# Minibinder mutations against a NusG-like domain

The target is a bacterial protein containing a NusG-like N-terminal domain. Its binding site spans strands, neighbouring loops and a short helical stretch, mixing nonpolar and positively charged side chains.

Target sequence: MSGQITKHADMAEKFWFALYTKPRNEFKAAKQLEAVDVEYYLPTIVKISQWSDRKKKINEPLLRGYIFIFSNEKERILSLEQQAIVRCICQRGRPARIPEWQIDNLKKMLQTNAEFHIKEGLIPGVKVKIKDGPFQGVIGIVQEAEVGKAIVVSIDLLNRSVIAHLPKGSLFEIVRDKQLDLVS

Starting binder, 66 residues: MKGLTKEEREERLKIVRRMQKAGEKIWYGIVDDVMAFGFTPEAEERTAALEAILDILAKLEEWLEQ

The two are predicted to dock like this:
Amino acid sequence: MSGQITKHADMAEKFWFALYTKPRNEFKAAKQLEAVDVEYYLPTIVKISQWSDRKKKINEPLLRGYIFIFSNEKERILSLEQQAIVRCICQRGRPARIPEWQIDNLKKMLQTNAEFHIKEGLIPGVKVKIKDGPFQGVIGIVQEAEVGKAIVVSIDLLNRSVIAHLPKGSLFEIVRDKQLDLVS
Amino acid sequence: MKGLTKEEREERLKIVRRMQKAGEKIWYGIVDDVMAFGFTPEAEERTAALEAILDILAKLEEWLEQ
Repeated sequence: MSGQITKHADMAEKFWFALYTKPRNEFKAAKQLEAVDVEYYLPTIVKISQWSDRKKKINEPLLRGYIFIFSNEKERILSLEQQAIVRCICQRGRPARIPEWQIDNLKKMLQTNAEFHIKEGLIPGVKVKIKDGPFQGVIGIVQEAEVGKAIVVSIDLLNRSVIAHLPKGSLFEIVRDKQLDLVS
Repeated sequence: MKGLTKEEREERLKIVRRMQKAGEKIWYGIVDDVMAFGFTPEAEERTAALEAILDILAKLEEWLEQ
């Protein structure tokens, strides 16, 4: 009989994924995803350009060639149909999920107006949680820099580290890997 | 940049844009390699080199469009 309950009200579970964009098409990808109502995150930074005699502030993608989406399977497929999108990053033949805490962590870090650098590779070290200042709540690795200390955050799937100057006197405490699992 | 006619600027812009399109094809090859073999040192080096080239082309394009 026709008594079967359809799952039309069942919101399919959403996860964070990383998508490759065409080169220098990250903002175009963001517009295309917005137009089809896919939740996305394009991390950006402001840089000062000195190509000409004038200083100019330019808004640039932090992670060139990538955009993140928060999607179910239907939305992920829809995203891949966009002209500016090349591929979804996969592991073992499946779309690779990014832990939500890493996305949230990057968002927290970028809410500051600090200067950021990107480095290929993941920087080893003990993870800490910053307790005060502009980076309060950010989980990362503190390392020595030429001047003072740096806070390092990663998106592991992308093999990328995001680095900023840590204000002098910042308080931080060690975070065990077990605590990161509790956030999921 | 002073001394270039509008026609010379447009011709140089066509060359820049052709180079940008070639860079896009190289990018697809790098993406395919990373998807197949991961973030190898070779793939990371090619990515960095391509990004540097595309940055220069973008600055030249901006300069020529002034």

The binder meets this site with two helices and their connecting loop. Each mutant is built on the working design, the best so far, and compared with it. All structures and outcomes are computed, and none is confirmed by experiment.

## F39Y

Binder F39, in the loop, rests against target L158 and N159. What does adding a hydroxyl do? The mutant ranks worse and has no reliable placement. The site may disfavor a polar tip on the ring.

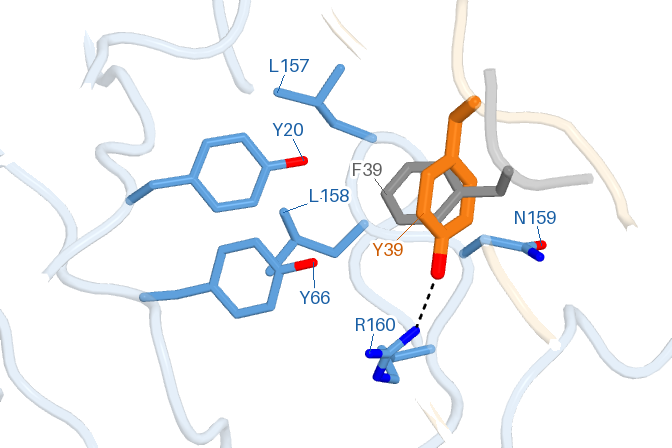
F39Y near target L158 and N159, with the old side chain gray, the new orange and target residues blue. Each close-up shows one of several predicted models, with close polar atoms joined by dashes; the discussion ignores those that don't recur across predictions.

## F39V

What if a small, branched valine replaces that ring beside target L158 and N159? Predicted affinity falls sharply, and the pose is uncertain. Valine probably lacks the ring's reach.

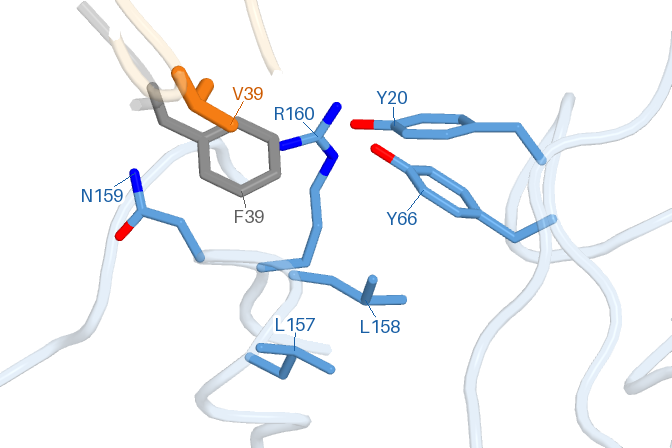
F39V near target L158 and N159.

## Y28W

In the first helix, binder Y28 contacts target K22 and V86. How does tryptophan compare? It ranks far worse, with no dependable pose. Its larger ring system may fit poorly.

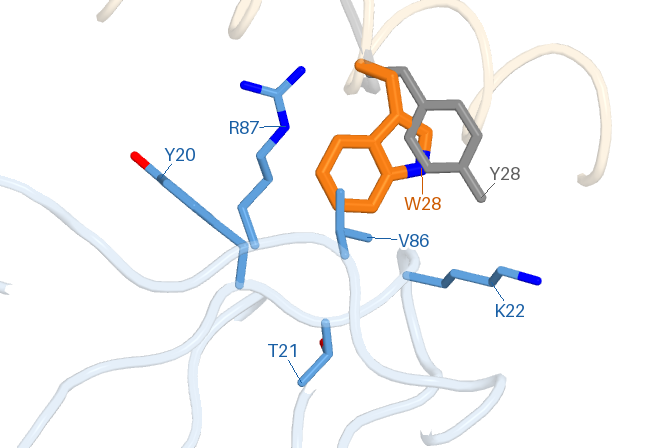
Y28W near target K22 and V86.

## D32A

Binder D32 forms a salt bridge with target R87. What happens when alanine removes the charge? Predicted affinity rises, and D32A joins the working design. A32 makes no lasting target contact, so contacts do not explain the gain, though alanine's preference for helices may contribute.

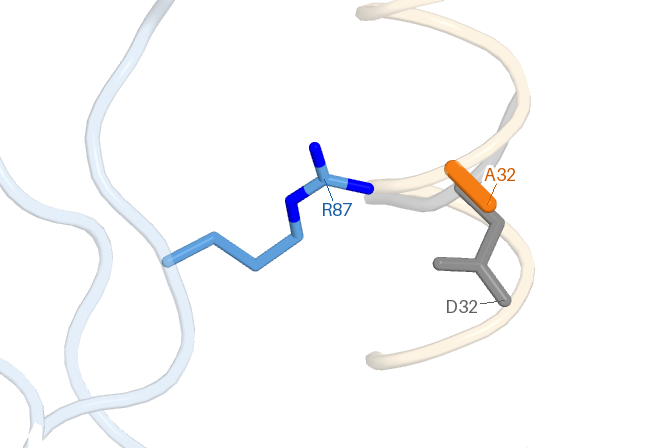
D32A near target R87.

## E51F

In the second helix, binder E51 lies against target R64. What follows from exchanging this acid for an aromatic ring? The mutant is predicted to bind much more tightly, and E51F is kept. F51 touches target P23, R24 and R64, while binder W27 gains contact with target G65. The proline ring and the arginines' hydrocarbon stems likely suit a nonpolar partner.

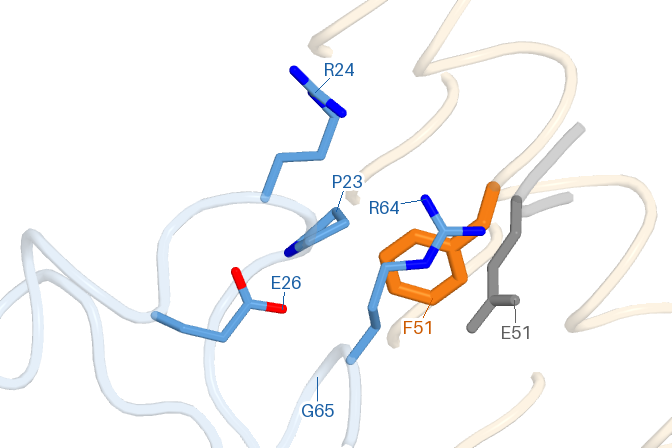
E51F near target P23, R24 and R64.

## W27H

Binder W27 nestles against target Y20, K22, P23 and G65 and hydrogen-bonds to the backbone of target T21. Can histidine fill that role? The predicted effect is strongly negative, leaving the placement unresolved. Histidine can donate a hydrogen bond but probably covers too little surface.

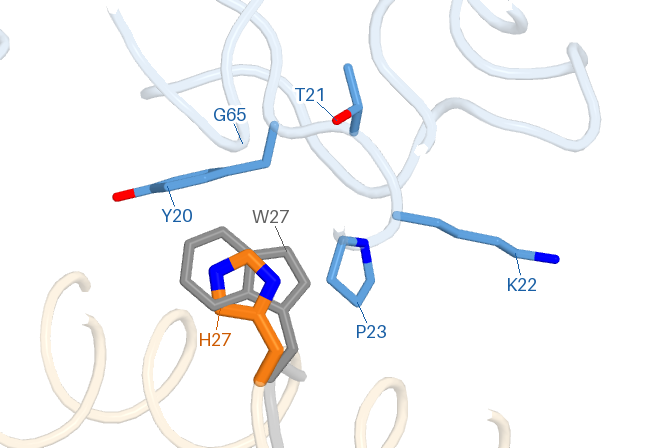
W27H near target T21, P23 and G65.

## F39W+F51N

Binder F39 touches target L158 and N159, and binder F51 touches target P23, R24 and R64. What if the first grows and the second turns polar? Predicted affinity falls steeply. W39 contacts target N159 and R160, N51 only grazes target R64, and binder W27 loses target G65. Lost nonpolar packing may matter, but either mutation could be responsible.

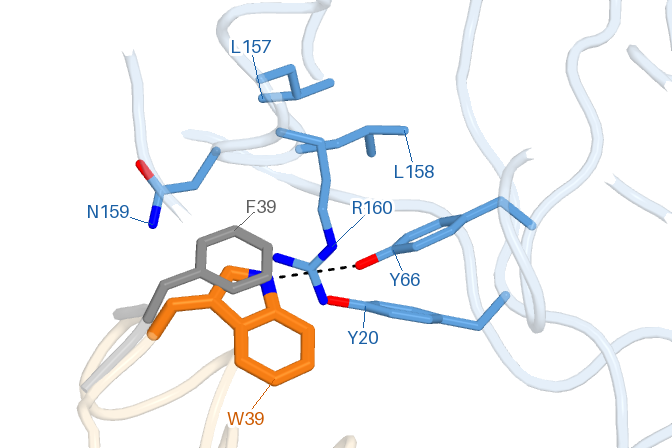
F39W near target L158, N159 and R160.

## F39V with A32 and F51

Binder F39 still meets target L158 and N159. How does valine fare in the present working design? This mutant is predicted to bind more weakly. V39 merely brushes target N159 and R160, suggesting that it is too short.

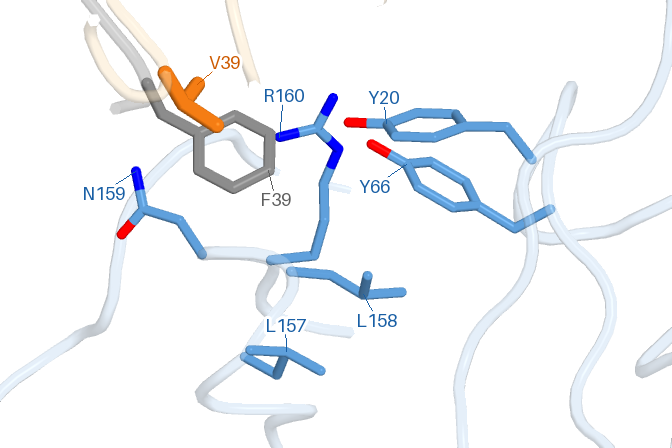
F39V near target L158, N159 and R160.

## Y28W with A32 and F51

In this background, how does tryptophan do in place of binder Y28, beside target K22 and V86? It ranks far worse, and no trustworthy pose emerges. The same result in both backgrounds suggests a local problem of shape.

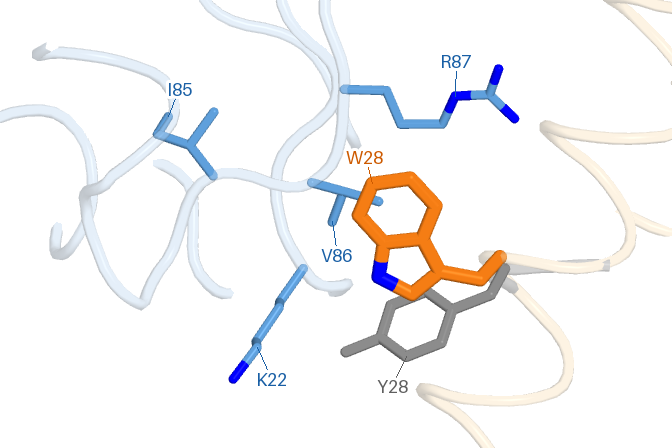
Y28W near target K22, I85 and V86.

## F39W+L54F

Binder F39 contacts target L158 and N159, while binder L54 leans on target P23. What does enlarging both do? The predicted effect is strongly negative, and the binder cannot be placed reliably. Crowding is plausible at either position.

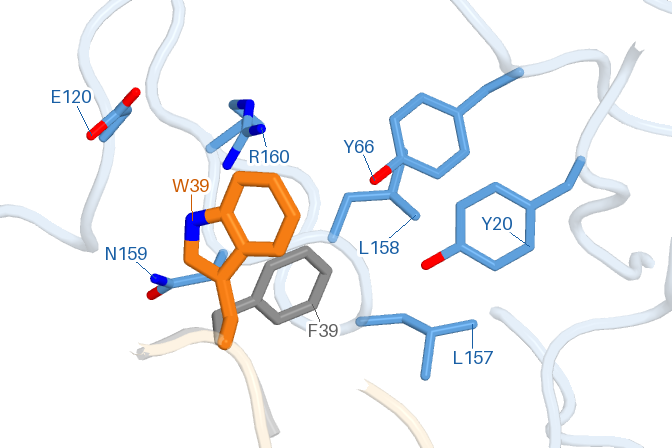
F39W near target Y66, L158 and N159.

## F39T+D55E

Binder F39 sits against target L158 and N159, and binder D55 forms salt bridges with target R24 and R64. What comes of a small polar residue and a longer acid? Predicted affinity falls greatly. T39 scarcely reaches target N159, while E55 loses the bridges and lies near the like-charged target E60. Both reduced packing and poorer charge pairing may contribute.

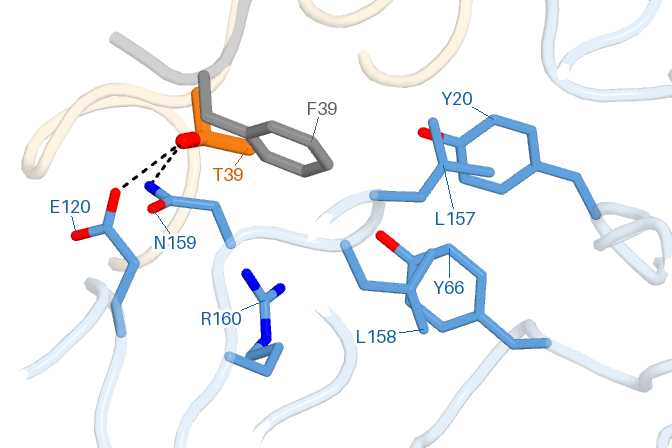
F39T near target L158 and N159.

## F39W

What does tryptophan alone do in place of binder F39, next to target L158 and N159? The mutant ranks far worse, with an uncertain pose, perhaps from excess bulk. F39W could therefore account for the losses in both pairs containing it, leaving the effects of F51N and L54F unsettled.

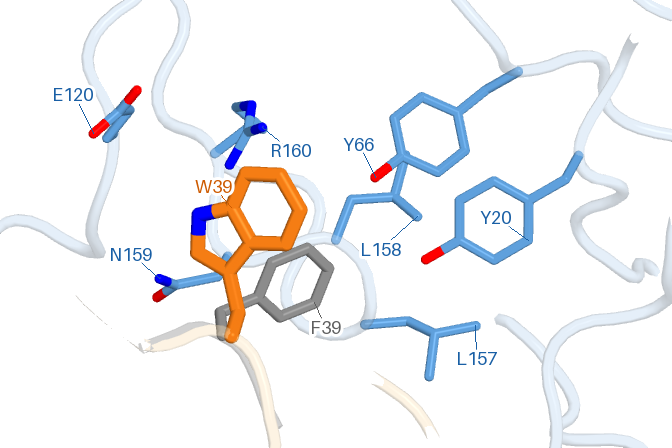
F39W near target L157, L158 and N159.

## A58V

Binder A58 only skims target R24. What does a larger nonpolar side chain bring? Predicted affinity falls, although V58 now sits against that arginine. The contacts do not explain this, but valine's branching may suit the helix less well.

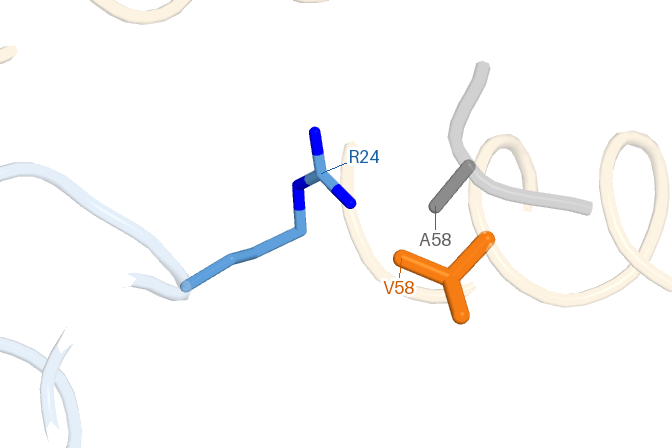
A58V near target R24.

## W27F+D55W

Binder W27 hydrogen-bonds to target T21 and touches the surrounding residues, while binder D55 pairs with target R24 and R64. How do phenylalanine and tryptophan serve in their places? The mutant is predicted to bind far more weakly and has no credible pose. Phenylalanine's ring cannot donate that hydrogen bond, and tryptophan cannot form salt bridges, so either loss could matter.

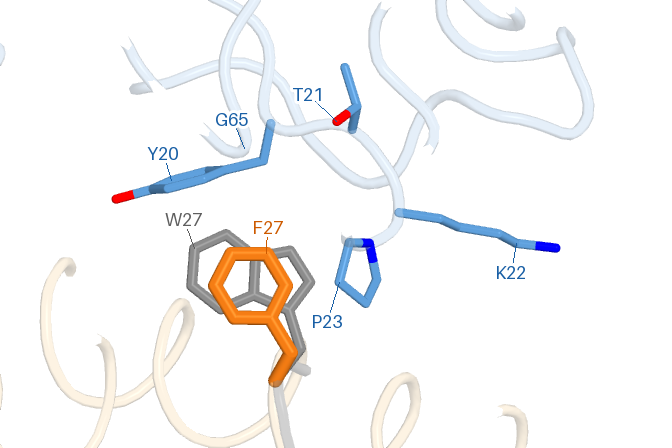
W27F near target T21, P23 and G65.

## T47R+F51L

Binder T47 has no persistent target contact, while binder F51 meets target P23, R24 and R64. What happens with a long arginine and a smaller nonpolar residue? Predicted affinity rises, and both mutations enter the working design.

R47 hydrogen-bonds to the backbone of target R64, despite lying near the like-charged target R160. L51 retains only target R64, and binder W27 loses its packing against target Y20 and K22. The new bond may outweigh these losses, but neither mutation is tested alone.

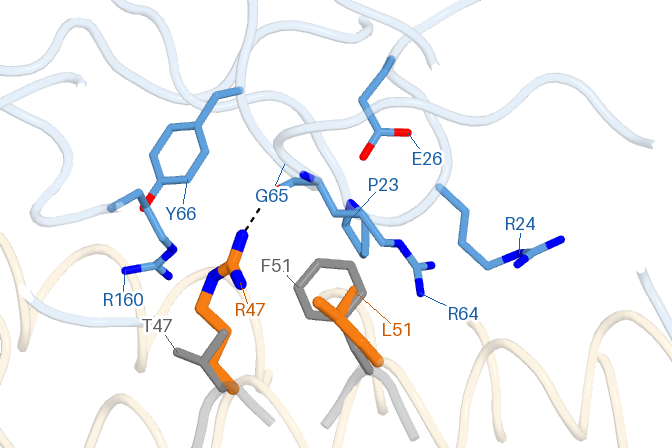
T47R+F51L near target P23, R64 and R160.

## M35Q+A58M

Binder M35 lies across target Y20, R87, I89 and C90, and binder A58 now rests on target R24. What if the first becomes polar and the second longer? The predicted effect is negative. Q35 loses target C90 but hydrogen-bonds to the backbone of target C88, while M58 keeps the same partner. The largely nonpolar patch may prefer methionine at binder position 35, though A58M could also be responsible.

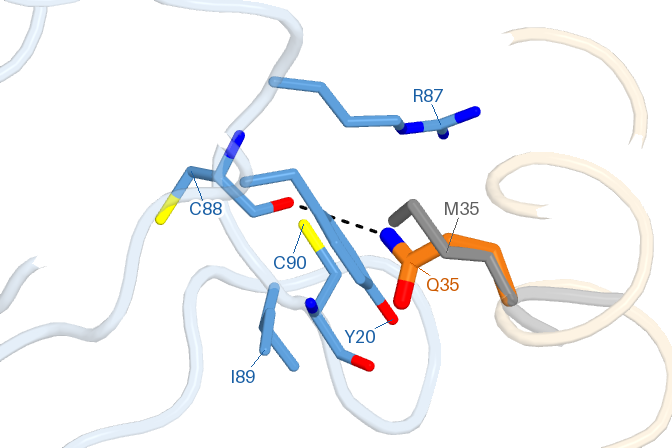
M35Q near target Y20, C88, I89 and C90.

## L54Y

Binder L54 contacts target P23. How does tyrosine fare there? It ranks far worse. The pose shifts, Y54 finds no stable partner, and binder Y28 loses target K22. The larger ring probably does not fit the original arrangement.

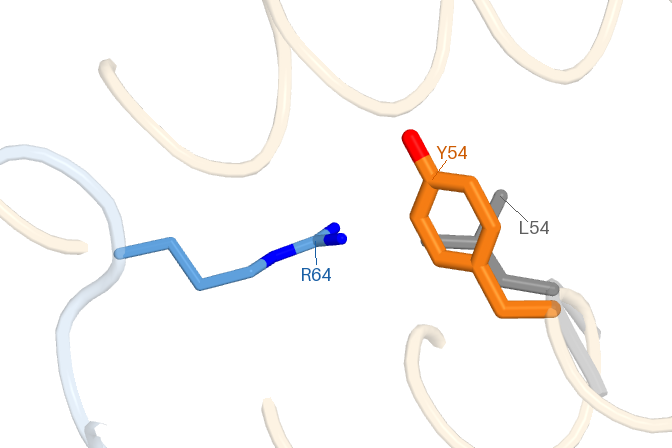
L54Y near target R64.

## W27H with R47 and L51

Binder W27 now touches target P23 and G65 and keeps its bond to the target T21 backbone. What does histidine do in this setting? Predicted affinity falls sharply, with no reliable pose. Tryptophan's size and bonding geometry appear to matter even with its reduced packing.

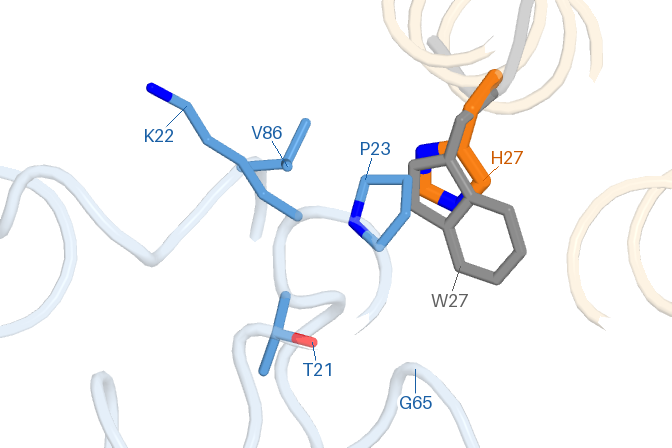
W27H near target T21, P23 and G65.

## What this target wants from a binder

The best design carries D32A+T47R+E51L relative to the start. It ranks far better than the starting binder, and its interface is predicted with confidence.

Final sequence: MKGLTKEEREERLKIVRRMQKAGEKIWYGIVADVMAFGFTPEAEERRAALLAILDILAKLEEWLEQ

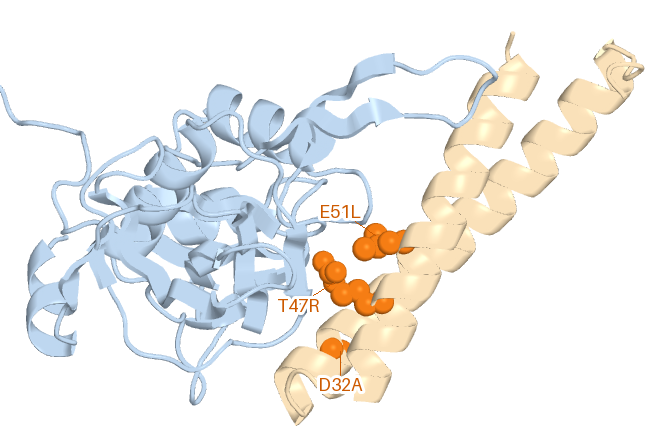
The final complex, with the target pale blue, the binder pale orange and side chains that differ from the start as orange spheres.

On the binder's first helix, the predictions favor tryptophan at 27, bonded to the target T21 backbone, and tyrosine at 28, against target K22 and V86. Alanine is preferred to a salt-bridging aspartate at 32. Methionine at 35 appears to suit the patch around target I89, although the evidence comes from paired mutations. In the binder's loop, phenylalanine at 39 outranks smaller, larger and more polar replacements.

On the second helix, the predictions favor a nonpolar residue at 51 against target R64, with the best result from leucine combined with arginine at 47. They also support keeping leucine at 54 against target P23, alanine at 58 and, less certainly, aspartate at 55 to pair with target R24 and R64.

The binder changes to avoid, by these predictions, are histidine at 27, replacement of F39, and bulkier side chains such as W28, Y54 and V58.